Designing a nanobody against a MarR family regulator

A helical leucine, flanked in sequence by alanine and glycine, offers a nonpolar foothold on our target, a DNA-binding MarR family transcriptional regulator from Sphingomonadales. All structures and binding outcomes here are computed predictions, not measurements.

Target sequence: MSDASLSGWMRALVGYVRSGEPDLTNRQMALLMIVYLTPGPHTVRGLARVLGVSKPVVTRALNTLGALGYLRRERDQDDRRNVFVVRTSSGADFLEGFKRNIRGSERGGDRDPDRRPALGQLAHAHR

Starting nanobody: QVQLQESGGGLVQAGGSLRLSCVASGRTISDDVSVWFRQAPGKERKFVAAILGRHTNYAESVKGRFTISRDNAKNTVHLQMNSLKPEDTAVYYCHSEDRYSDEEYWGKGTQVTVSS

The two are predicted to dock like this:
């Protein structure tokens, strides 16, 4: 991993911390992003496999993310033994906010890492 | 030795208000995810409200009527319940989750009864 890539990650994290959004743990953030950025269906077992953690660890993260309103569990209407992890509008809004933080910090990630940001702008989509 | 102790429950007429408090001892809960649940007789325990930092989330049935808040100086989480309805009758439980150790804690509950 190049130093430029790590600096981009740092800027995204700092932007997230500064955003005032809830400070999720790394497991919670990773789980949330897997559910929203990869195709379903998402199950506790599938998420545990992807994250390399036990099913109880996933269940606890899902309980917390569910309490925050960022996802929920839903039984499969065709086979009620199946429980899927599904997206919510609140979780989508949270990740849209996170994506805006990433875009605001991507100067080092998309461009020469030594290039200075423009003053007063932010968000190159309208600058 | 961590304890969560709820208070503020009681009997109230429909349309009235109550303020629940959950005082934590044995640890600081200012960085926890704090949650209120309720359980009506013969029903499963249901989510009511949660707070983490400044973020709050509410069950649809209580939005606009209930407000969760935290007083970090007193290590206390509150639930202000306004415009109470008979269907709000339940035992209300405080729940706190330590984000760093994955430990979770439950209070013993406080009864809220709303008469018509």
């Amino acid at each position: 991993m190049s130093d430029a890539s790590l600096s981009g990650w740092m800027r995204a994290l700092v932007g997230y911390v500064r955003s005032g959004e809830p400070d999720l743990t790394n497991r919670q953030m990773a789980l949330l992003m897997i559910v929203y950025l990869t195709p379903g269906p998402h199950t506790v077992r599938g998420l545990a496999r992807v994250l390399g953690v036990s099913k109880p660890v996933v269940t606890r993260a899902l309980n917390t993310l569910g309490a925050l309103g960022y996802l929920r569990r839903e039984r499969d209407q065709d086979d009620r033994r199946n429980v899927f992890v599904v997206r919510t509008s609140s979780g989508a809004d949270f990740l849209e906010g996170f994506k805006r933080n990433i875009r605001g910090s991507e100067r080092g990630g998309d461009r020469d890492p030594d290039r200075r940001p423009a003053l007063g702008q932010l968000a190159h989509a309208h600058r | 030795q961590v304890q969560l102790q709820e208070s503020g429950g009681g009997l109230v007429q429909a349309g009235g208000s109550l303020r629940l408090s959950c005082v934590a001892s044995g640890r600081t809960i200012s960085d926890d995810v704090s949650v209120w649940f309720r359980q009506a007789p013969g029903k499963e325990r249901k989510f009511v409200a949660a707070i983490l930092g400044r973020h709050t989330n509410y069950a649809e049935s209580v939005k606009g009527r209930f407000t969760i808040s935290r007083d970090n100086a007193k290590n206390t989480v509150h639930l202000q319940m306004n415009s109470l309805k008979p269907e709000d009758t339940a035992v209300y439980y405080c729940h706190s989750e330590d984000r760093y150790s994955d430990e979770e804690y439950w209070g013993k509950g406080t009864q809220v009864t709303v008469s018509s």

That leucine is target Leu68. The nanobody's second binding loop, CDR2, initially covers it along with target Pro22 and Tyr70, while CDR3 forms salt bridges with target Asp23, Arg27 and Arg60. Each candidate makes substitutions in the parent, the best nanobody so far.

1. Tryptophan goes in place of His55, a CDR2 residue that rests against target Pro22, Leu68 and Tyr70 and hydrogen-bonds to Tyr70 and the Leu68 backbone. Computed binding goes down. No reliable pose emerges; the larger ring may be unable to reproduce histidine's hydrogen bonds.

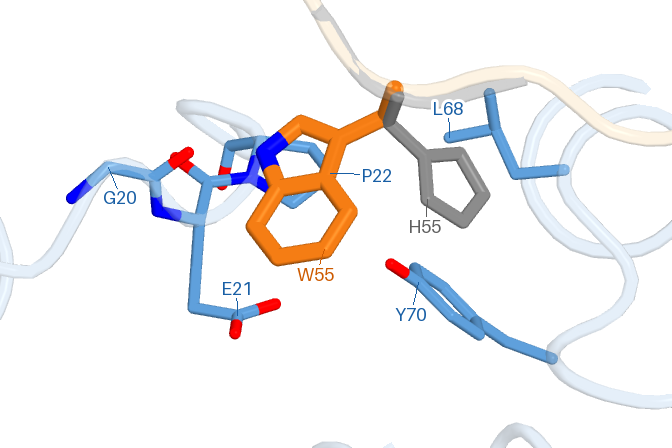
Tryptophan (orange) in place of His55 (gray), overlaid on the parent's pose, with target Pro22, Leu68 and Tyr70 in blue. Only one of the repeated predictions is pictured each time, with dashes for its possible hydrogen bonds; some don't hold up in repeat predictions, and the text doesn't count them.

2. This candidate has histidine in place of Arg54, leucine in place of His55 and methionine in place of Arg99. In CDR2, Arg54 grazes target Gly20 and His55 bonds to target Leu68 and Tyr70; in CDR3, Arg99 pairs with target Asp23. The result is a predicted loss, with uncertain placement. Leucine and methionine cannot supply those polar contacts, but the individual effects are inseparable.

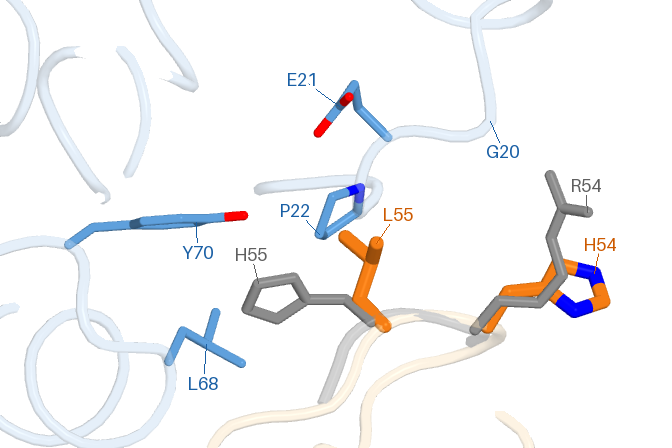
Histidine in place of Arg54 and leucine in place of His55, overlaid on the parent's pose near target Gly20, Pro22, Leu68 and Tyr70.

3. Alanine stands in place of Val33, which reaches from CDR1 to target Thr64. The candidate is predicted to bind more weakly. Its contacts are unresolved, but the shorter side chain plausibly leaves a gap.

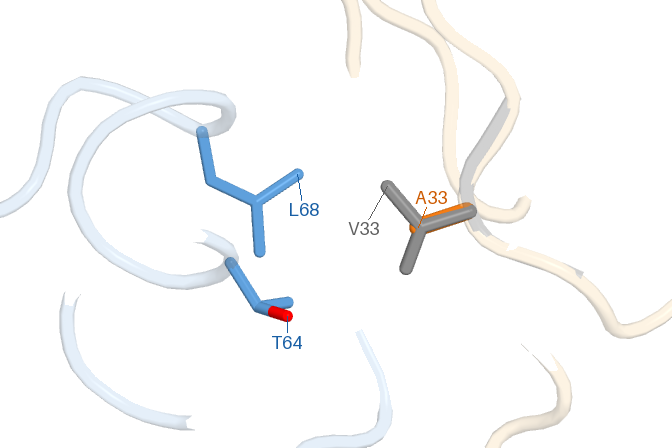
Alanine in place of Val33, overlaid on the parent's pose beside target Thr64 and Leu68.

4. Next comes asparagine in place of Arg99, which makes a salt bridge with target Asp23 and a hydrogen bond to its backbone. The modelled interface deteriorates and the pose becomes doubtful. Short, neutral asparagine probably removes an attraction that this arrangement uses.

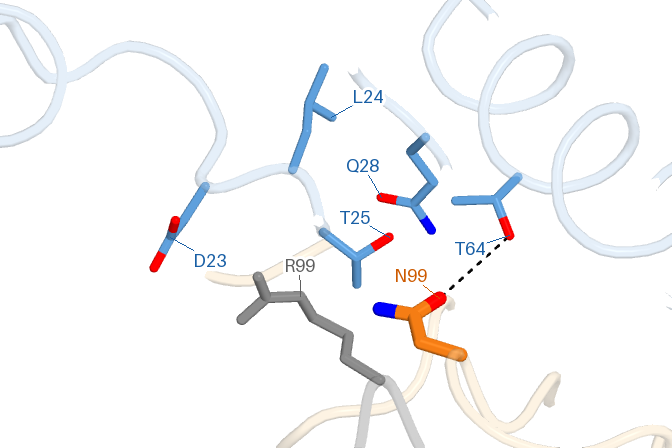
Asparagine in place of Arg99, near target Asp23, Gln28 and Thr64.

5. Leucine goes in place of Val33, the CDR1 contact with target Thr64. Computed binding goes down, with no dependable geometry. Since both shrinking and enlarging this side chain cost something, the space seems suited to valine.

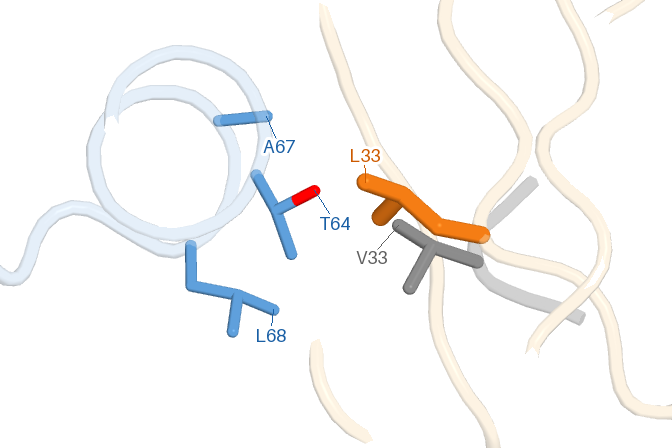
Leucine in place of Val33, beside target Thr64, Ala67 and Leu68.

6. CDR2 receives arginine in place of Asn57, which touches target Leu68 and hydrogen-bonds to the target's Ala67 backbone. A predicted loss follows. The new contacts are unclear, though a long, charged side chain is probably ill suited to that close backbone bond.

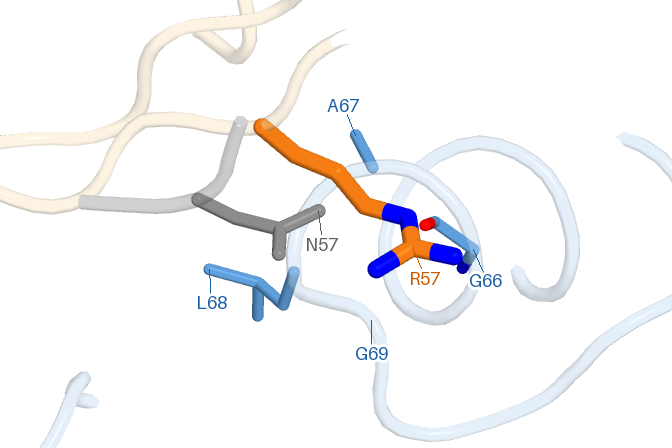
Arginine in place of Asn57, alongside target Gly66 through Gly69.

7. Phenylalanine appears in place of Glu103, a CDR3 residue that only brushes target Arg60. This nanobody is predicted to bind more weakly and cannot be placed with confidence. So marginal a contact does not explain the result.

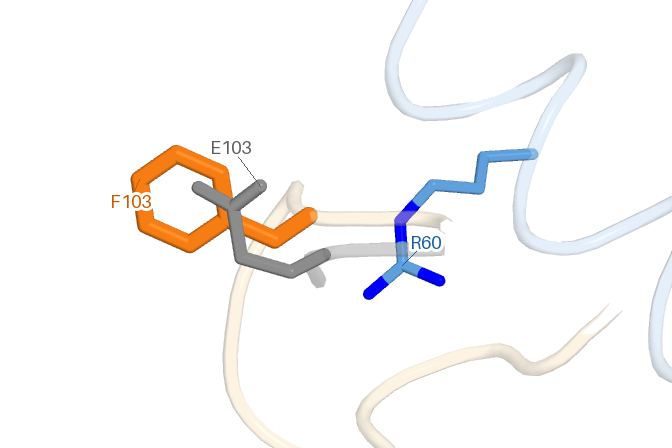
Phenylalanine in place of Glu103, near target Arg60.

8. Here we have valine in place of Asn57 and tyrosine in place of both Asp102 and Glu104. Asn57 bonds to the target's Ala67 backbone; in CDR3, Asp102 forms salt bridges with target Arg27 and Arg60, and Glu104 skims the latter. The modelled interface deteriorates, leaving no clear pose. Removing acids near arginines may contribute, as may losing asparagine's hydrogen bond.

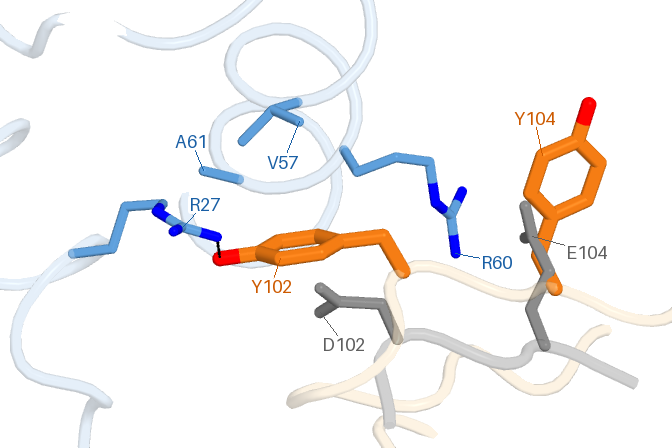
Tyrosines in place of Asp102 and Glu104, near target Arg27 and Arg60.

9. Lysine goes in place of His55, whose ring meets target Pro22, Leu68 and Tyr70. Computed binding goes down. The placement is unreliable, but a flexible, charged chain likely matches this largely nonpolar patch less well than a ring.

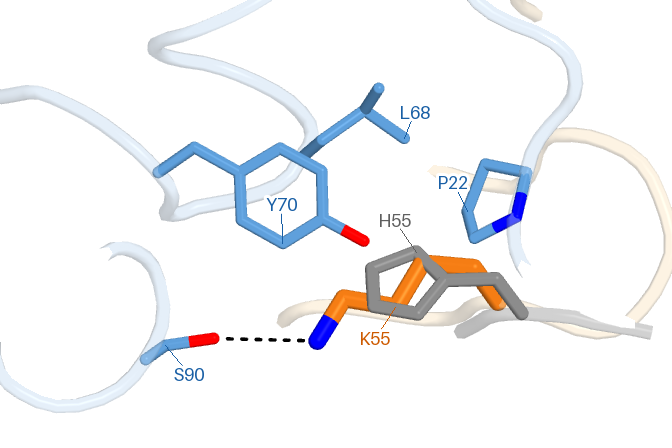
Lysine in place of His55, with target Pro22, Leu68, Tyr70 and Ser90.

10. Alanine stands in place of Leu52, a CDR2 residue lying against target Pro22 and Leu68. The outcome is a predicted gain, and this candidate becomes the parent. Ala52 keeps the Pro22 contact, while binder Val33 now reaches Leu68. Trimming one side chain may let another settle closer.

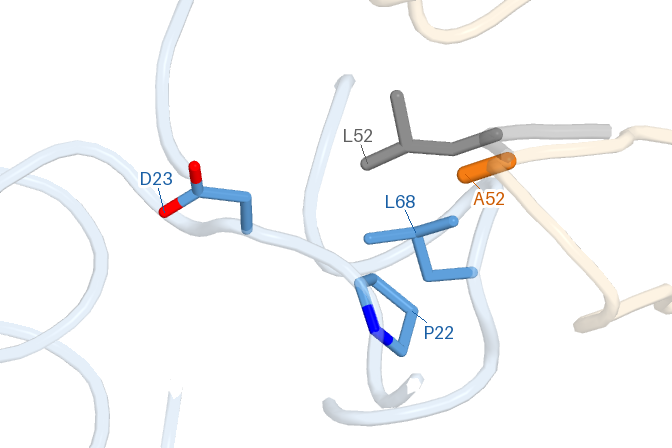
Alanine in place of Leu52, near target Pro22, Asp23 and Leu68.

11. The Ala52 parent receives tryptophan in place of His55, which still touches target Pro22, Leu68 and Tyr70 and bonds to the Leu68 backbone. There is a large predicted loss and no trustworthy pose. The trimming at position 52 apparently is not enough to accommodate the larger ring.

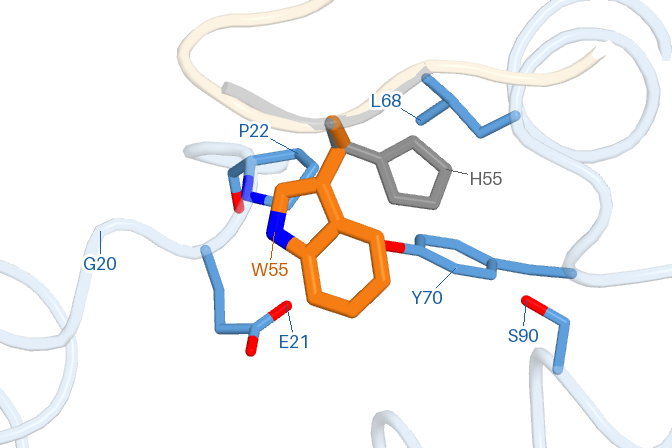
Tryptophan in place of His55, overlaid on the parent's pose by target Pro22, Leu68, Tyr70 and Ser90.

12. CDR3 takes threonine in place of Glu97, phenylalanine in place of Arg99 and lysine in place of Asp102. Glu97 hydrogen-bonds to target Thr64, Arg99 pairs with target Asp23, and Asp102 pairs with target Arg27 and Arg60. Computed binding goes down sharply, and the geometry is undetermined. Lost salt bridges and a lysine facing arginines are plausible causes, though neither is tested alone here.

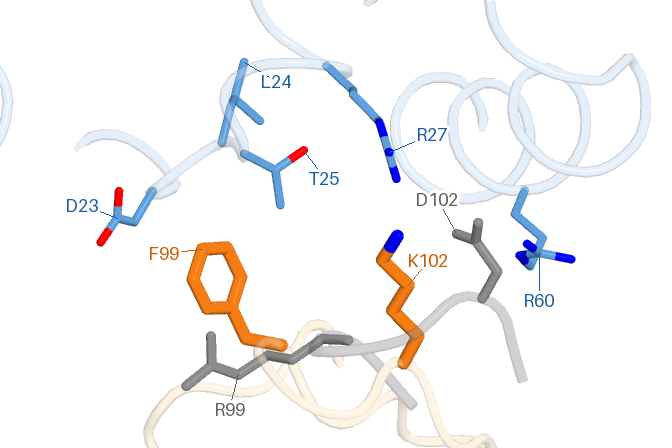
Phenylalanine in place of Arg99 and lysine in place of Asp102, near target Asp23, Arg27 and Arg60.

13. This candidate combines tryptophan in place of His55, valine in place of Glu97 and glycine in place of Asp102. The old residues respectively engage the target's Leu68 patch, its Thr64, and its Arg27 and Arg60. The modelled interface improves, and all three substitutions carry forward. The nanobody shifts: Trp55 lies on target Pro22 and Leu68, Val97 meets target Asn63, Thr64 and Ala67, and the Gly102 backbone bonds to Asn63. Binder Val33 moves from Thr64 to Ala67, which binder Phe47 and Ala50 leave, and the backbone of binder Arg99 bonds to target Gln28 and Thr64. Nonpolar packing and backbone bonds seem to compensate for the salt bridges. Tryptophan alone brings a predicted loss in the same parent, so its effect evidently depends on the accompanying CDR3 substitutions.

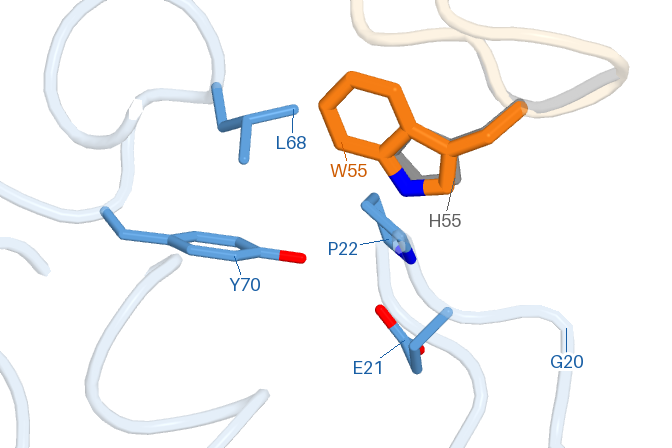
Tryptophan in place of His55, with the earlier binder overlaid on the new pose, near target Pro22, Leu68 and Tyr70.

14. Phenylalanine goes in place of Arg99, which now bonds through its backbone to target Gln28 and Thr64 and no longer pairs with Asp23. The candidate is predicted to bind more tightly and becomes the parent. The pose shifts again. Phe99 retains the backbone bonds and nestles against target Pro22, Asp23, Leu24, Thr64 and Leu68, while binder Phe47, in the framework, also reaches Leu68. The ring probably fills space that arginine leaves unused. Unlike in candidate 12, it has no salt bridge to displace.

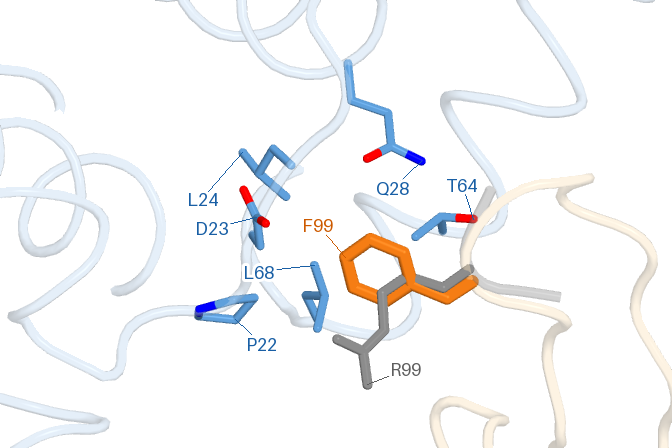
Phenylalanine in place of Arg99, among target Pro22, Asp23, Leu24, Gln28, Thr64 and Leu68.

15. Arginine appears in place of Tyr100, a CDR3 residue resting on target Thr25. Computed binding is essentially unchanged, and the parent stays. Arg100 makes only glancing contact with target Gln28, suggesting that the tyrosine's packing contributes little.

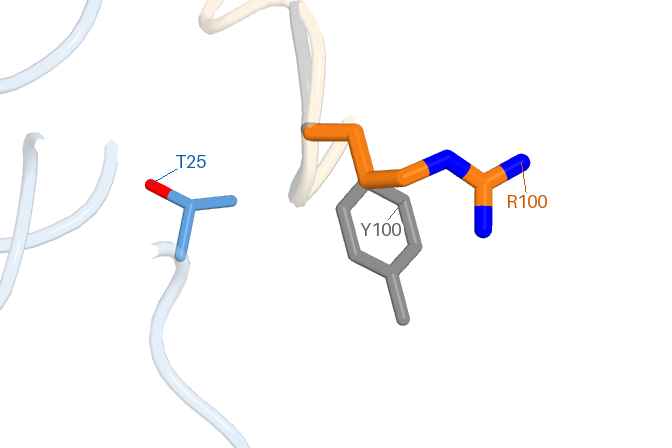
Arginine in place of Tyr100, beside target Thr25.

16. Threonine in place of Val33 accompanies asparagine in place of both Tyr100 and Glu103. Val33 contacts target Ala67 and Leu68, Tyr100 meets target Thr25, and Glu103 lightly touches target Arg60. The modelled interface deteriorates greatly, with no credible pose. A hydroxyl facing nonpolar residues may be costly, but either asparagine could also matter.

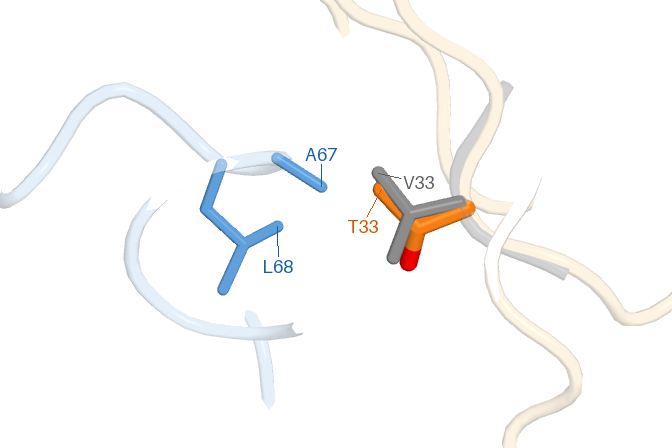
Threonine in place of Val33, overlaid on the parent's pose beside target Ala67 and Leu68.

The best design is candidate 14, a large predicted gain over the start. It carries Ala52, Trp55, Val97, Phe99 and Gly102.

Final nanobody: QVQLQESGGGLVQAGGSLRLSCVASGRTISDDVSVWFRQAPGKERKFVAAIAGRWTNYAESVKGRFTISRDNAKNTVHLQMNSLKPEDTAVYYCHSVDFYSGEEYWGKGTQVTVSS

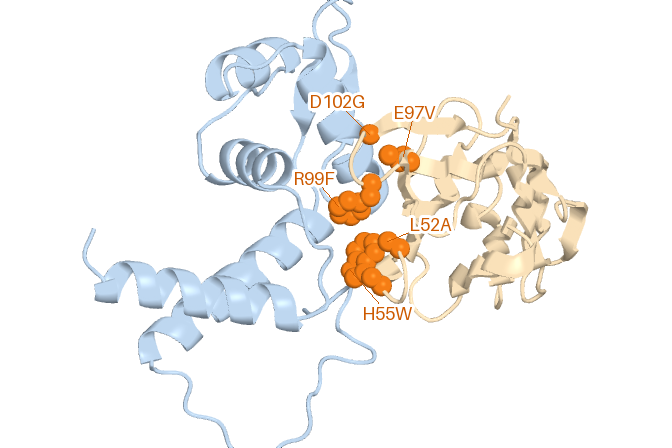
The whole final complex, with the target pale blue, the binder pale orange and side chains that differ from the start as orange spheres.

The predictions favor nonpolar coverage of the target helix from Asn63 to Leu68 and the loop around Pro22. On the binder, this means aromatic rings at 55 and 99, compact valines at 33 and 97, and a small residue at 52, supported by Val35 and Phe47. Hydrogen bonds complete the fit: binder Asn57 reaches target Ser90 and the Leu68 backbone, and the CDR3 backbone, including Gly102, engages target Gln28, Arg60, Asn63 and Thr64. Binder position 100 accepts either tyrosine or arginine.

In the backgrounds tried, the predictions disfavor resizing Val33, lysine at 55, arginine at 57 and phenylalanine at 103. They also argue against transferring the aromatic substitutions in isolation: Trp55 and Phe99 appear in predicted gains only alongside Val97 and Gly102.